# A helical minibinder against the loops of an SRPBCC domain

A histidine on a β-strand stood out at this site, which was otherwise built from loops and a patch of helix. The target was a bacterial SRPBCC domain-containing protein, and the binder was a 66-residue miniprotein. All structures and effects described here came from computation, and none was measured in an experiment.

Target sequence: MIDKSVLLQVPPERAFELFTRRISAWWPPDRRHTGDPASTLTLEPTGRFWERGGDGHEVELGRVVAWTPPERLVLDFYPGTGPMQPTRVVVTFQPEAGGTRVRVVHTPGACDPALWEGRVALFRGGWDKVLAGISAFSSLA

Starting binder: MSEKRYEILRRRAERAIEEYPAEGLERYYFEKIKDEEFAEVMAEVLREELGEEKARPYLRLLEENR

Co-folded model of the target and the binder:
């Protein structure tokens, strides 16, 4: 499994908003699945996690399984294994030291363990970039 | 096609190949490719990333969707 976190200097409600409603503003440009660094990512509280490029191309990135602001977001996640074998991502937002610990736990979920093992290094590198991105964005005042 | 568009289409193809197992790539992307420029770039990247032998089934599917 993957378990990574970053401490943000904002309250949990703001951290949740940054991760969800503001995701397009900071998601790493080189991790945009449409190939368009200016694409729009959308997390719908009751449904889709998806991306649209400037030319209208759409990519399904997952499904929102649980939406519990400001504490917790749970996804079935499609990148790396496809929508037929989604992995599970749990994001938590816990108060810590006057800010918020944003923690990502990524597990195989419904995915074949062998496929998961072949993707783990990709997932670790991706979350390093994602967490660095939200951390940098949150520090912009 | 412009250089900027080629770069976007190339990154799109690379991400699809990297992030989807063969079955998912076939069922998800090939049926949605309506853009001839993207189909050409996808074929190019498939050959580069998978090699001719592994790419061949996908290249046939791309041709059939035209």
């Amino acid at each position: 499994m993957i378990d990574k976190s970053v401490l943000l200097q904002v309250p949990p409600e703001r951290a949740f908003e940054l991760f969800t409603r503001r995701i397009s503003a900071w998601w790493p440009p080189d991790r945009r699945h449409t190939g368009d660094p200016a694409s729009t990512l959308t997390l719908e509280p009751t449904g889709r996690f998806w991306e649209r490029g400037g030319d209208g191309h759409e990519v399904e990135l997952g499904r929102v399984v649980a939406w519990t602001p400001p504490e917790r977001l749970v996804l079935d996640f499609y990148p790396g294994t496809g929508p037929m074998q989604p992995t599970r991502v749990v994001v938590t937002f816990q108060p810590e030291a006057g800010g918020t610990r944003v923690r990502v736990v990524h597990t195989p979920g419904a995915c074949d363990p062998a496929l998961w093992e072949g993707r783990v290094a990709l997932f670790r590198g991706g979350w390093d970039k994602v967490l660095a991105g939200i951390s940098a964005f949150s520090s912009l005042a | 096609m412009s250089e900027k568009r080629y770069e976007i289409l190339r990154r799109r193809a690379e991400r699809a190949i990297e992030e989807y197992p063969a079955e998912g790539l076939e069922r998800y992307y090939f049926e949605k490719i309506k853009d001839e420029e993207f189909a050409e770039v996808m074929a190019e990247v498939l050959r580069e990333e998978l090699g001719e032998e592994k790419a061949r089934p996908y290249l046939r599917l791309l041709e059939e969707n035209r």

In the starting model, binder helix 1 ran along the target loop from Asp30 to Pro37, passing the target's Asp55 and the strand histidine, His57. Its far end reached a second target loop, Tyr78 to Pro83, and the helical patch around Leu115 and Leu122. Each mutant was made from the best design so far, called the template.

## Helix 1 beside target Gly35 and Asp55

The paired edits I8H and R11N were predicted to weaken binding greatly. Binder Ile8 had rested against target Gly35 and Asp36, while binder Arg11 had lain along Gly35 and hydrogen-bonded to its backbone. The mutant could not be placed reliably on the target. Histidine is more polar than isoleucine and asparagine much shorter than arginine, so either edit could have been responsible.

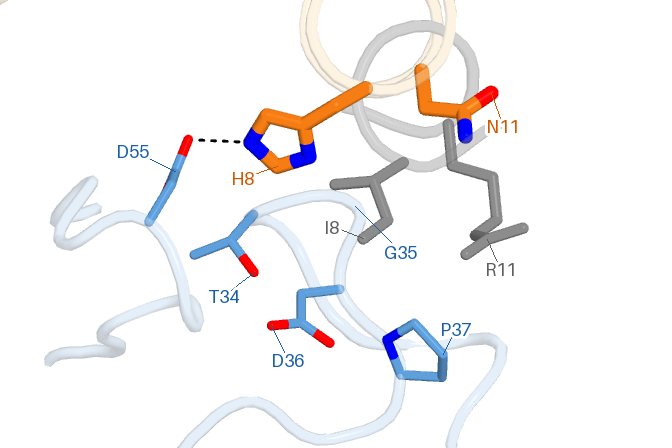
I8H and R11N near target Gly35, Asp36 and Asp55, with old side chains in gray, new ones in orange and target residues in blue. These views use one predicted model apiece and draw its polar contacts as dashes; some don't hold up in repeat predictions, and the text doesn't count them.

R12Q ranked far lower than the template. Binder Arg12 had hydrogen-bonded to the backbone of target Thr34, leaned on Thr34 and His57, and formed a salt bridge with Asp55. Glutamine can donate hydrogen bonds but lacks the charge and reach of arginine, which may be why no dependable binding mode emerged.

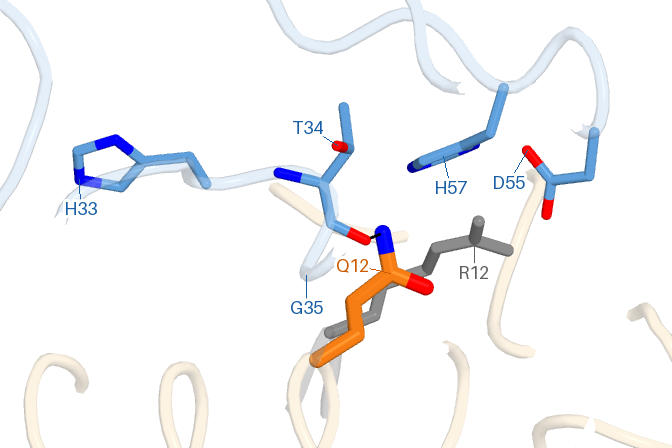
R12Q with target Thr34, Asp55 and His57.

With R12S, predicted binding was sharply reduced. The binder's position became uncertain, leaving no new contacts to interpret. A small, neutral serine presumably could not span the gap between the target's Thr34 backbone and Asp55 as arginine had.

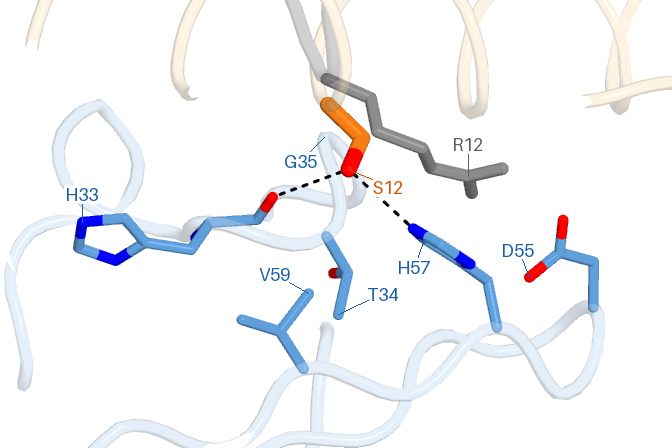
R12S with target Thr34, Asp55, His57 and Val59.

R12L was predicted to diminish binding severely, and the model again failed to settle on a pose. Leucine could in principle offer a nonpolar surface to target His57, but its side chain forms neither hydrogen bonds nor salt bridges. Bulk alone appeared insufficient here, and Arg12 stayed in the template.

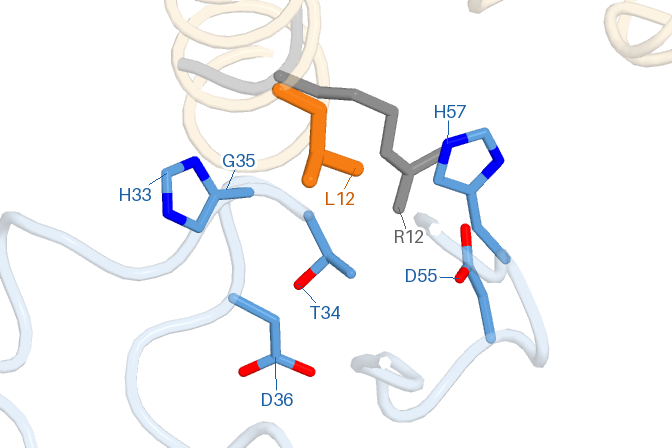
R12L laid onto the earlier design's pose, beside target Thr34, Asp55 and His57.

## Across the two target loops

R27M, in helix 2, left predicted binding essentially unchanged. Binder Arg27 had only grazed target Met84, whereas the methionine lay against both Pro83 and Met84. A flexible nonpolar side chain suits such neighbours, but the added contact brought no clear advantage and the edit was not kept.

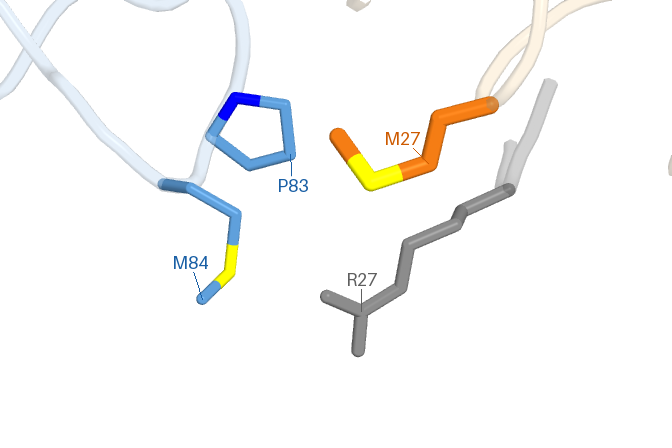
R27M next to target Pro83 and Met84.

The helix 1 mutant R15H ranked about level with the template. Binder Arg15 had sat close to another positive charge, target Arg31. The histidine instead rested on target His33, while binder Glu18 lost its contact with target Leu122. Relief of repulsion may have been offset by that loss, and Arg15 was retained.

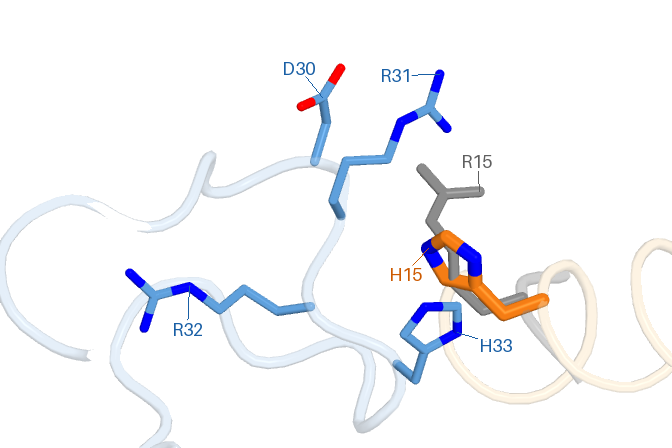
R15H next to target Arg31 and His33.

I8K was predicted to weaken binding markedly. Where isoleucine had met target Gly35 and Asp36, lysine gave no trustworthy pose. A positive charge might seem a natural partner for the nearby target aspartates, but the result suggested that a nonpolar side chain suited this spot better.

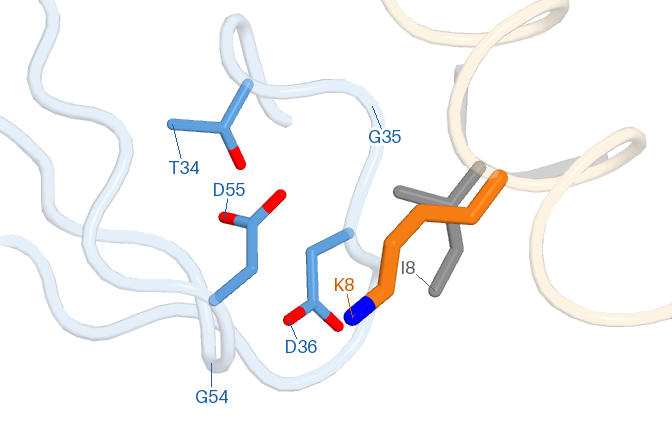
I8K among target Gly35, Asp36 and Asp55.

Together, E19D and P21G were predicted to strengthen binding, and this mutant became the template. At the end of helix 1, binder Glu19 had formed a salt bridge with target Arg31, a hydrogen bond with His33, and backbone-to-backbone bonds with Gly80 and Thr81. The shorter Asp19 gave up the salt bridge, kept the rest, touched target Pro79 and extended its backbone bonding to Gly82. In the adjoining binder loop, Pro21 had rested on target Thr81 and Leu115, whereas Gly21 made no lasting contact.

Elsewhere, binder Tyr29 and Phe38 reached target His57, the tyrosine with a hydrogen bond, and binder Tyr28 lost its bond to the backbone of target Glu60. A shorter side chain and a more flexible turn may have let the helix end settle better, but neither edit could be credited alone.

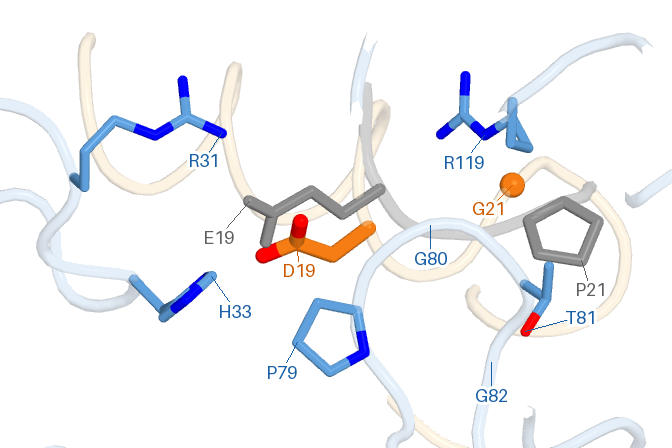
E19D and P21G with target Arg31, His33 and Pro79 to Gly82.

On this template, I8R ranked far lower. The arginine touched target Asp36 just as isoleucine had, without forming a salt bridge, and binder Arg15 lost a hydrogen bond to target His33. These modest changes did not explain so large a drop, although it agreed with the lysine result.

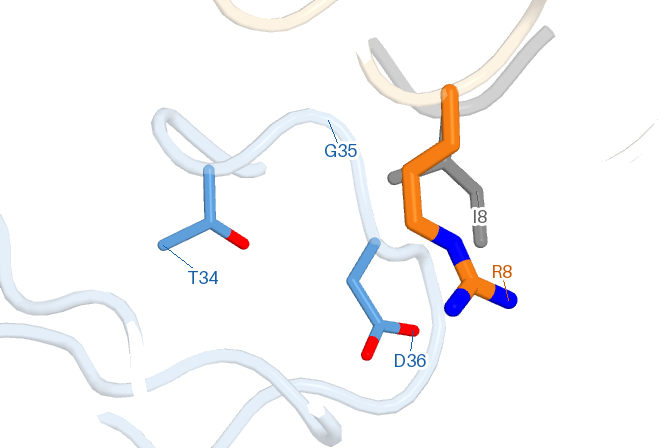
I8R beside target Thr34, Gly35 and Asp36.

## Around target Pro79 and Pro83

Predicted binding was improved by D19T, which was carried forward. Binder Asp19 had hydrogen-bonded to target His33 and, through its backbone, to Gly80, Thr81 and Gly82. Thr19 instead nestled among target His33, Pro79 and Leu122, with a backbone hydrogen bond to Arg119. Threonine is neutral and carries a methyl group, so it probably suited this partly nonpolar niche better than a carboxylate did.

The binder also shifted as a whole. Its Glu18 gained a salt bridge with target Arg31, and its Tyr20 traded contacts with target Glu60 and Pro83 for contact with Gly80 and a backbone bond to Arg119. Binder Glu23 left target Met84. Some of the benefit may have come from this rearrangement.

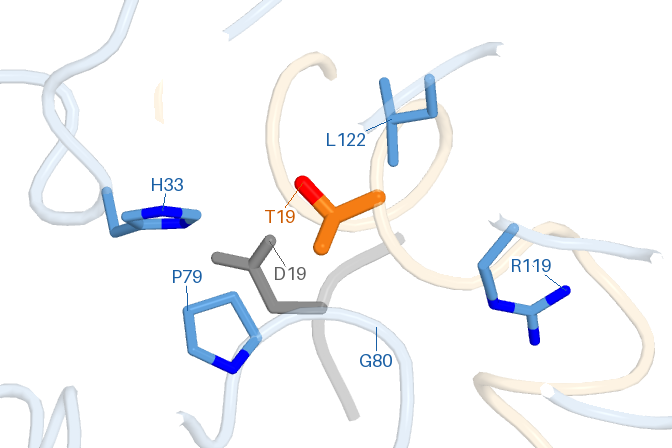
D19T among target His33, Pro79, Arg119 and Leu122.

F30H, in the loop after helix 2, was predicted to boost binding and joined the template. Binder Phe30 had no persistent partner on the target, but His30 lay against Pro83. Binder Arg27 now hydrogen-bonded to the backbone of target Gly80 and leaned on Thr81. The backbone bond to target Arg119 passed from binder Tyr20 to Glu18, and binder Tyr28 lost a hydrogen bond to target Gln85. The smaller, more polar ring may have helped helix 2 sit against this target loop.

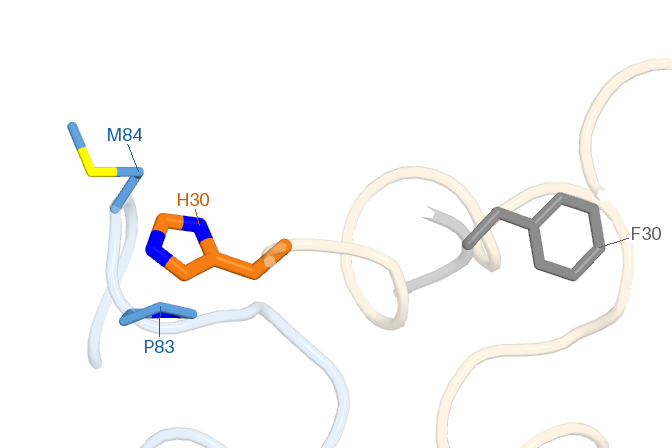
F30H near target Pro83 and Met84, with the old binder laid onto the new pose.

## The contact faces of helices 1 and 2

I8P was predicted to diminish binding greatly. In this template, binder Ile8 only brushed target Thr34, Gly35, Asp36 and Asp55, yet the proline mutant had no reliable placement. Proline lacks the amide hydrogen that helical bonding needs, so distortion of helix 1 was a likelier cause than the loss of those light contacts.

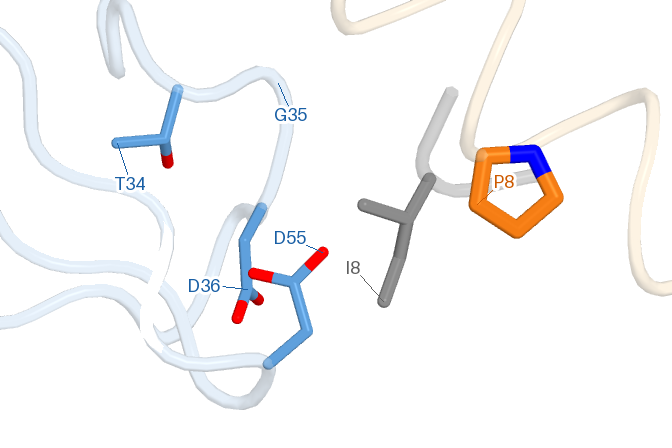
I8P near target Thr34, Gly35, Asp36 and Asp55.

With I8M, predicted binding was about the same, and the edit was not adopted. Methionine made fuller contact than isoleucine with target Gly35, Asp36 and Asp55, but the binder's Asp35 came close to the like-charged target Asp55. These effects may have cancelled. The position appeared to tolerate a nonpolar residue that fits well in a helix.

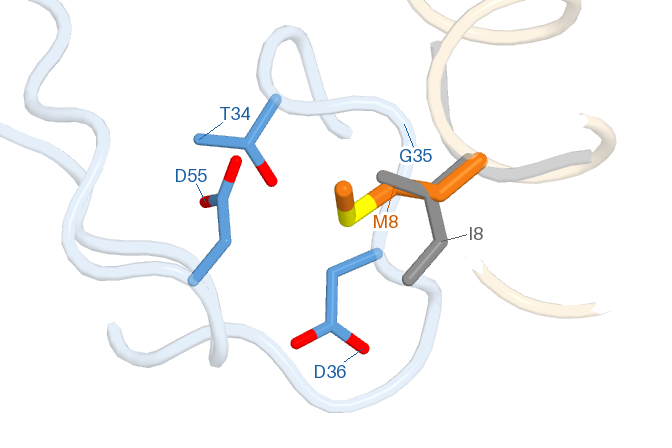
I8M near target Gly35, Asp36 and Asp55.

R27K ranked lower than the template. Binder Arg27 had bonded to the backbone of target Gly80 and rested on Thr81 and Leu115, whereas lysine held no stable contact. Binder Glu18 also lost its backbone bond to target Arg119, and binder His30 came off target Pro83. Since the charge was conserved, the difference probably lay in the shape and hydrogen bonding of arginine's flat guanidinium group.

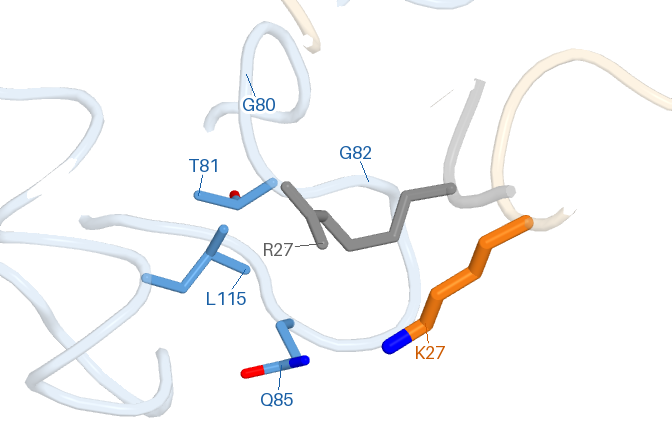
R27K with target Gly80, Thr81 and Leu115.

Combining R12N with Y20L was predicted to weaken binding severely, and no credible complex was found. Binder Arg12 had linked target Thr34, Asp55 and His57. Binder Tyr20 had hydrogen-bonded to the backbone of target Tyr78 and lain across Pro79, Gly80 and Thr81. Given the earlier edits at position 12, losing the arginine could have been enough, so the cost of Y20L remained unknown.

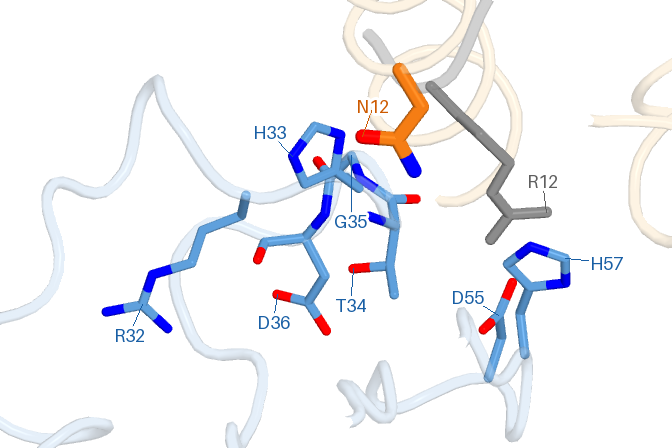
R12N laid onto the earlier design's pose, beside target Thr34, Asp55 and His57.

The mutant carrying R15T and R27N ranked roughly equal to the template and did not replace it. Binder Thr15 kept the contact with target His33 but no longer touched Arg31 or set a positive charge beside it. Binder Asn27 kept target Thr81 while losing Leu115 and the bond to Gly80, and binder Arg5 lost its salt bridge with target Asp55. Reduced repulsion may have balanced these losses, or the remaining contact with Thr81 may have sufficed.

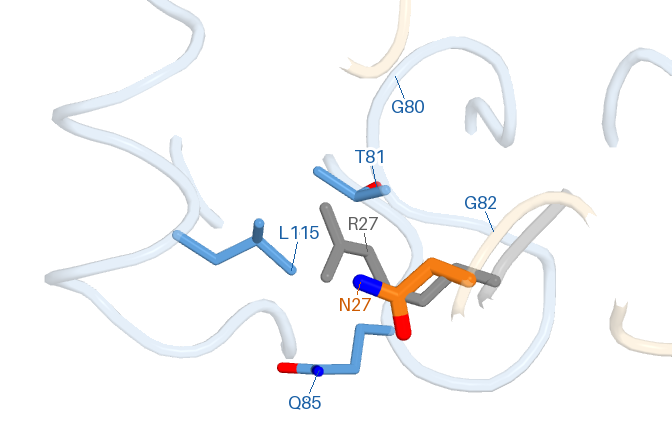
R27N with target Gly80, Thr81 and Leu115.

Predicted binding was greatly reduced by R11L. The leucine still touched target Gly35 but could not supply arginine's hydrogen bond to its backbone, and the binder moved. Binder Thr19 left target His33 and Pro79, and binder Arg15 lost contact with target Arg31. New contacts, from binder Tyr20 to target Pro83 and from binder Lys32 to target His57 and Glu58, did not compensate. The bond from Arg11 may therefore have helped keep helix 1 in register.

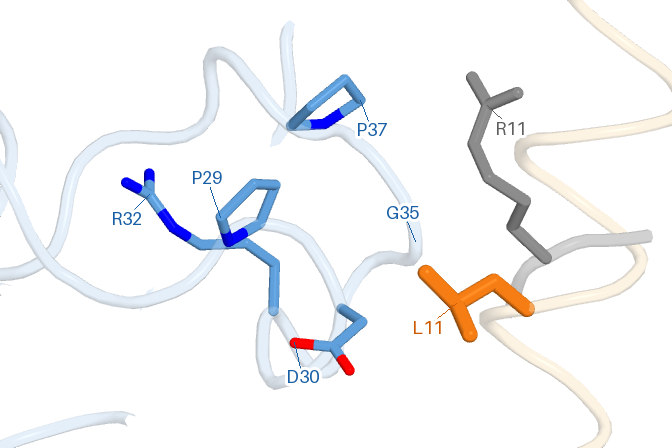
R11L near target Arg32, Gly35 and Pro37.

R27Q with H30R ranked far lower. Neither new side chain engaged the target consistently, whereas binder Arg27 had met target Gly80, Thr81 and Leu115, and binder His30 had met target Pro83. Releasing this side of the interface was a plausible cause, though the share of each edit could not be separated.

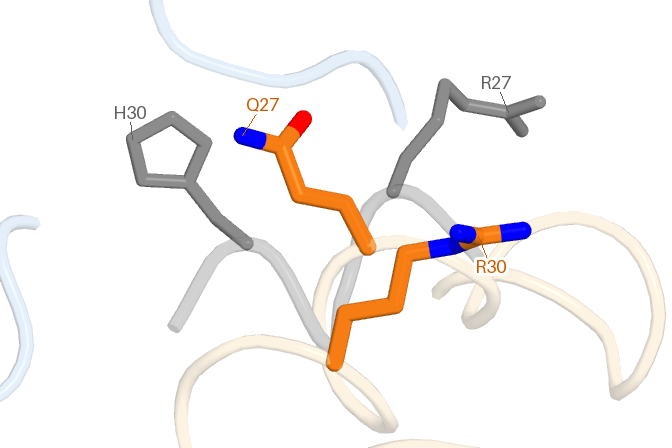
R27Q and H30R, with the old binder laid onto the new pose and no target residue close enough to be drawn.

R12L, now made on the current template, was predicted to diminish binding sharply. The arginine's links to target Thr34, Asp55 and His57 gave way to an uncertain pose, as they had in the starting design. The gains around the other target loop apparently could not stand in for them.

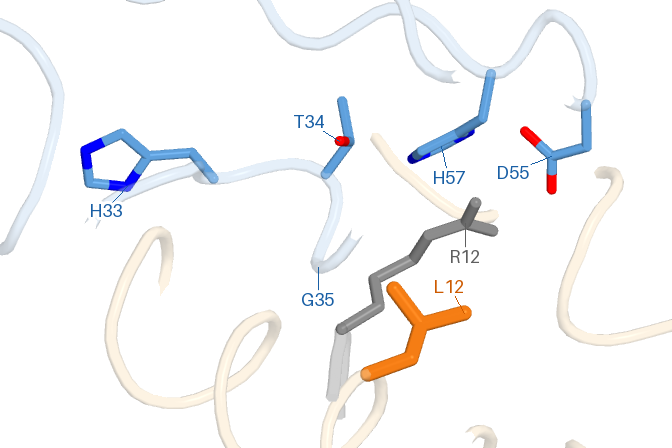
R12L with target Thr34, Asp55 and His57.

## The whole interface

The best design was the template established by F30H. It differed from the start by E19T (reached through aspartate), P21G and F30H, ranked far higher than the start, and had a confidently predicted interface.

Final binder: MSEKRYEILRRRAERAIETYGAEGLERYYHEKIKDEEFAEVMAEVLREELGEEKARPYLRLLEENR

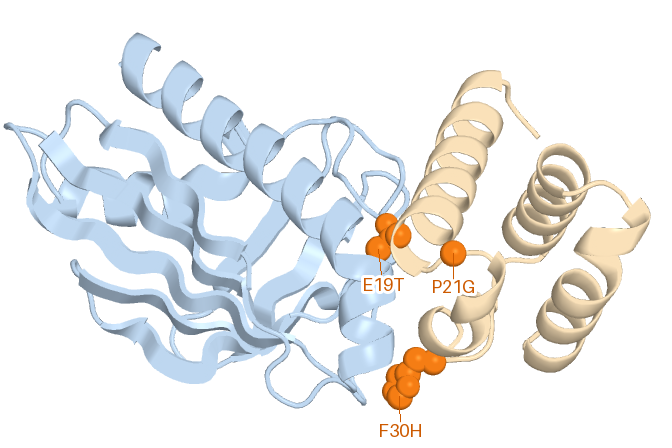
The final complex, with the target in pale blue, the binder in pale orange and the side chains that differ from the start as orange spheres.

The predictions favored a binder that held both target loops, often through their backbones. At the first loop, they favored arginine at binder position 12, joining target Thr34, Asp55 and His57, and arginine at position 11, bonding to target Gly35. Every mutant that replaced either ranked far lower. Binder position 8 did best with nonpolar isoleucine or methionine.

At the second loop, the models preferred a small, neutral threonine at binder position 19, between target His33, Pro79 and Leu122, and histidine at position 30, against target Pro83. Binder Tyr20 covered this loop and binder Glu18 paired with target Arg31, although neither was tested alone, and nor was binder Gly21. With His30 present, arginine served better than lysine at binder position 27, while asparagine was tolerated alongside R15T. Binder position 15 was comparatively permissive.

The predictions argued against short or nonpolar replacements for binder Arg11 and Arg12, against proline at position 8, and against a positive charge there, despite the target aspartates nearby. They also disfavored giving up the contacts of binder positions 27 and 30 together.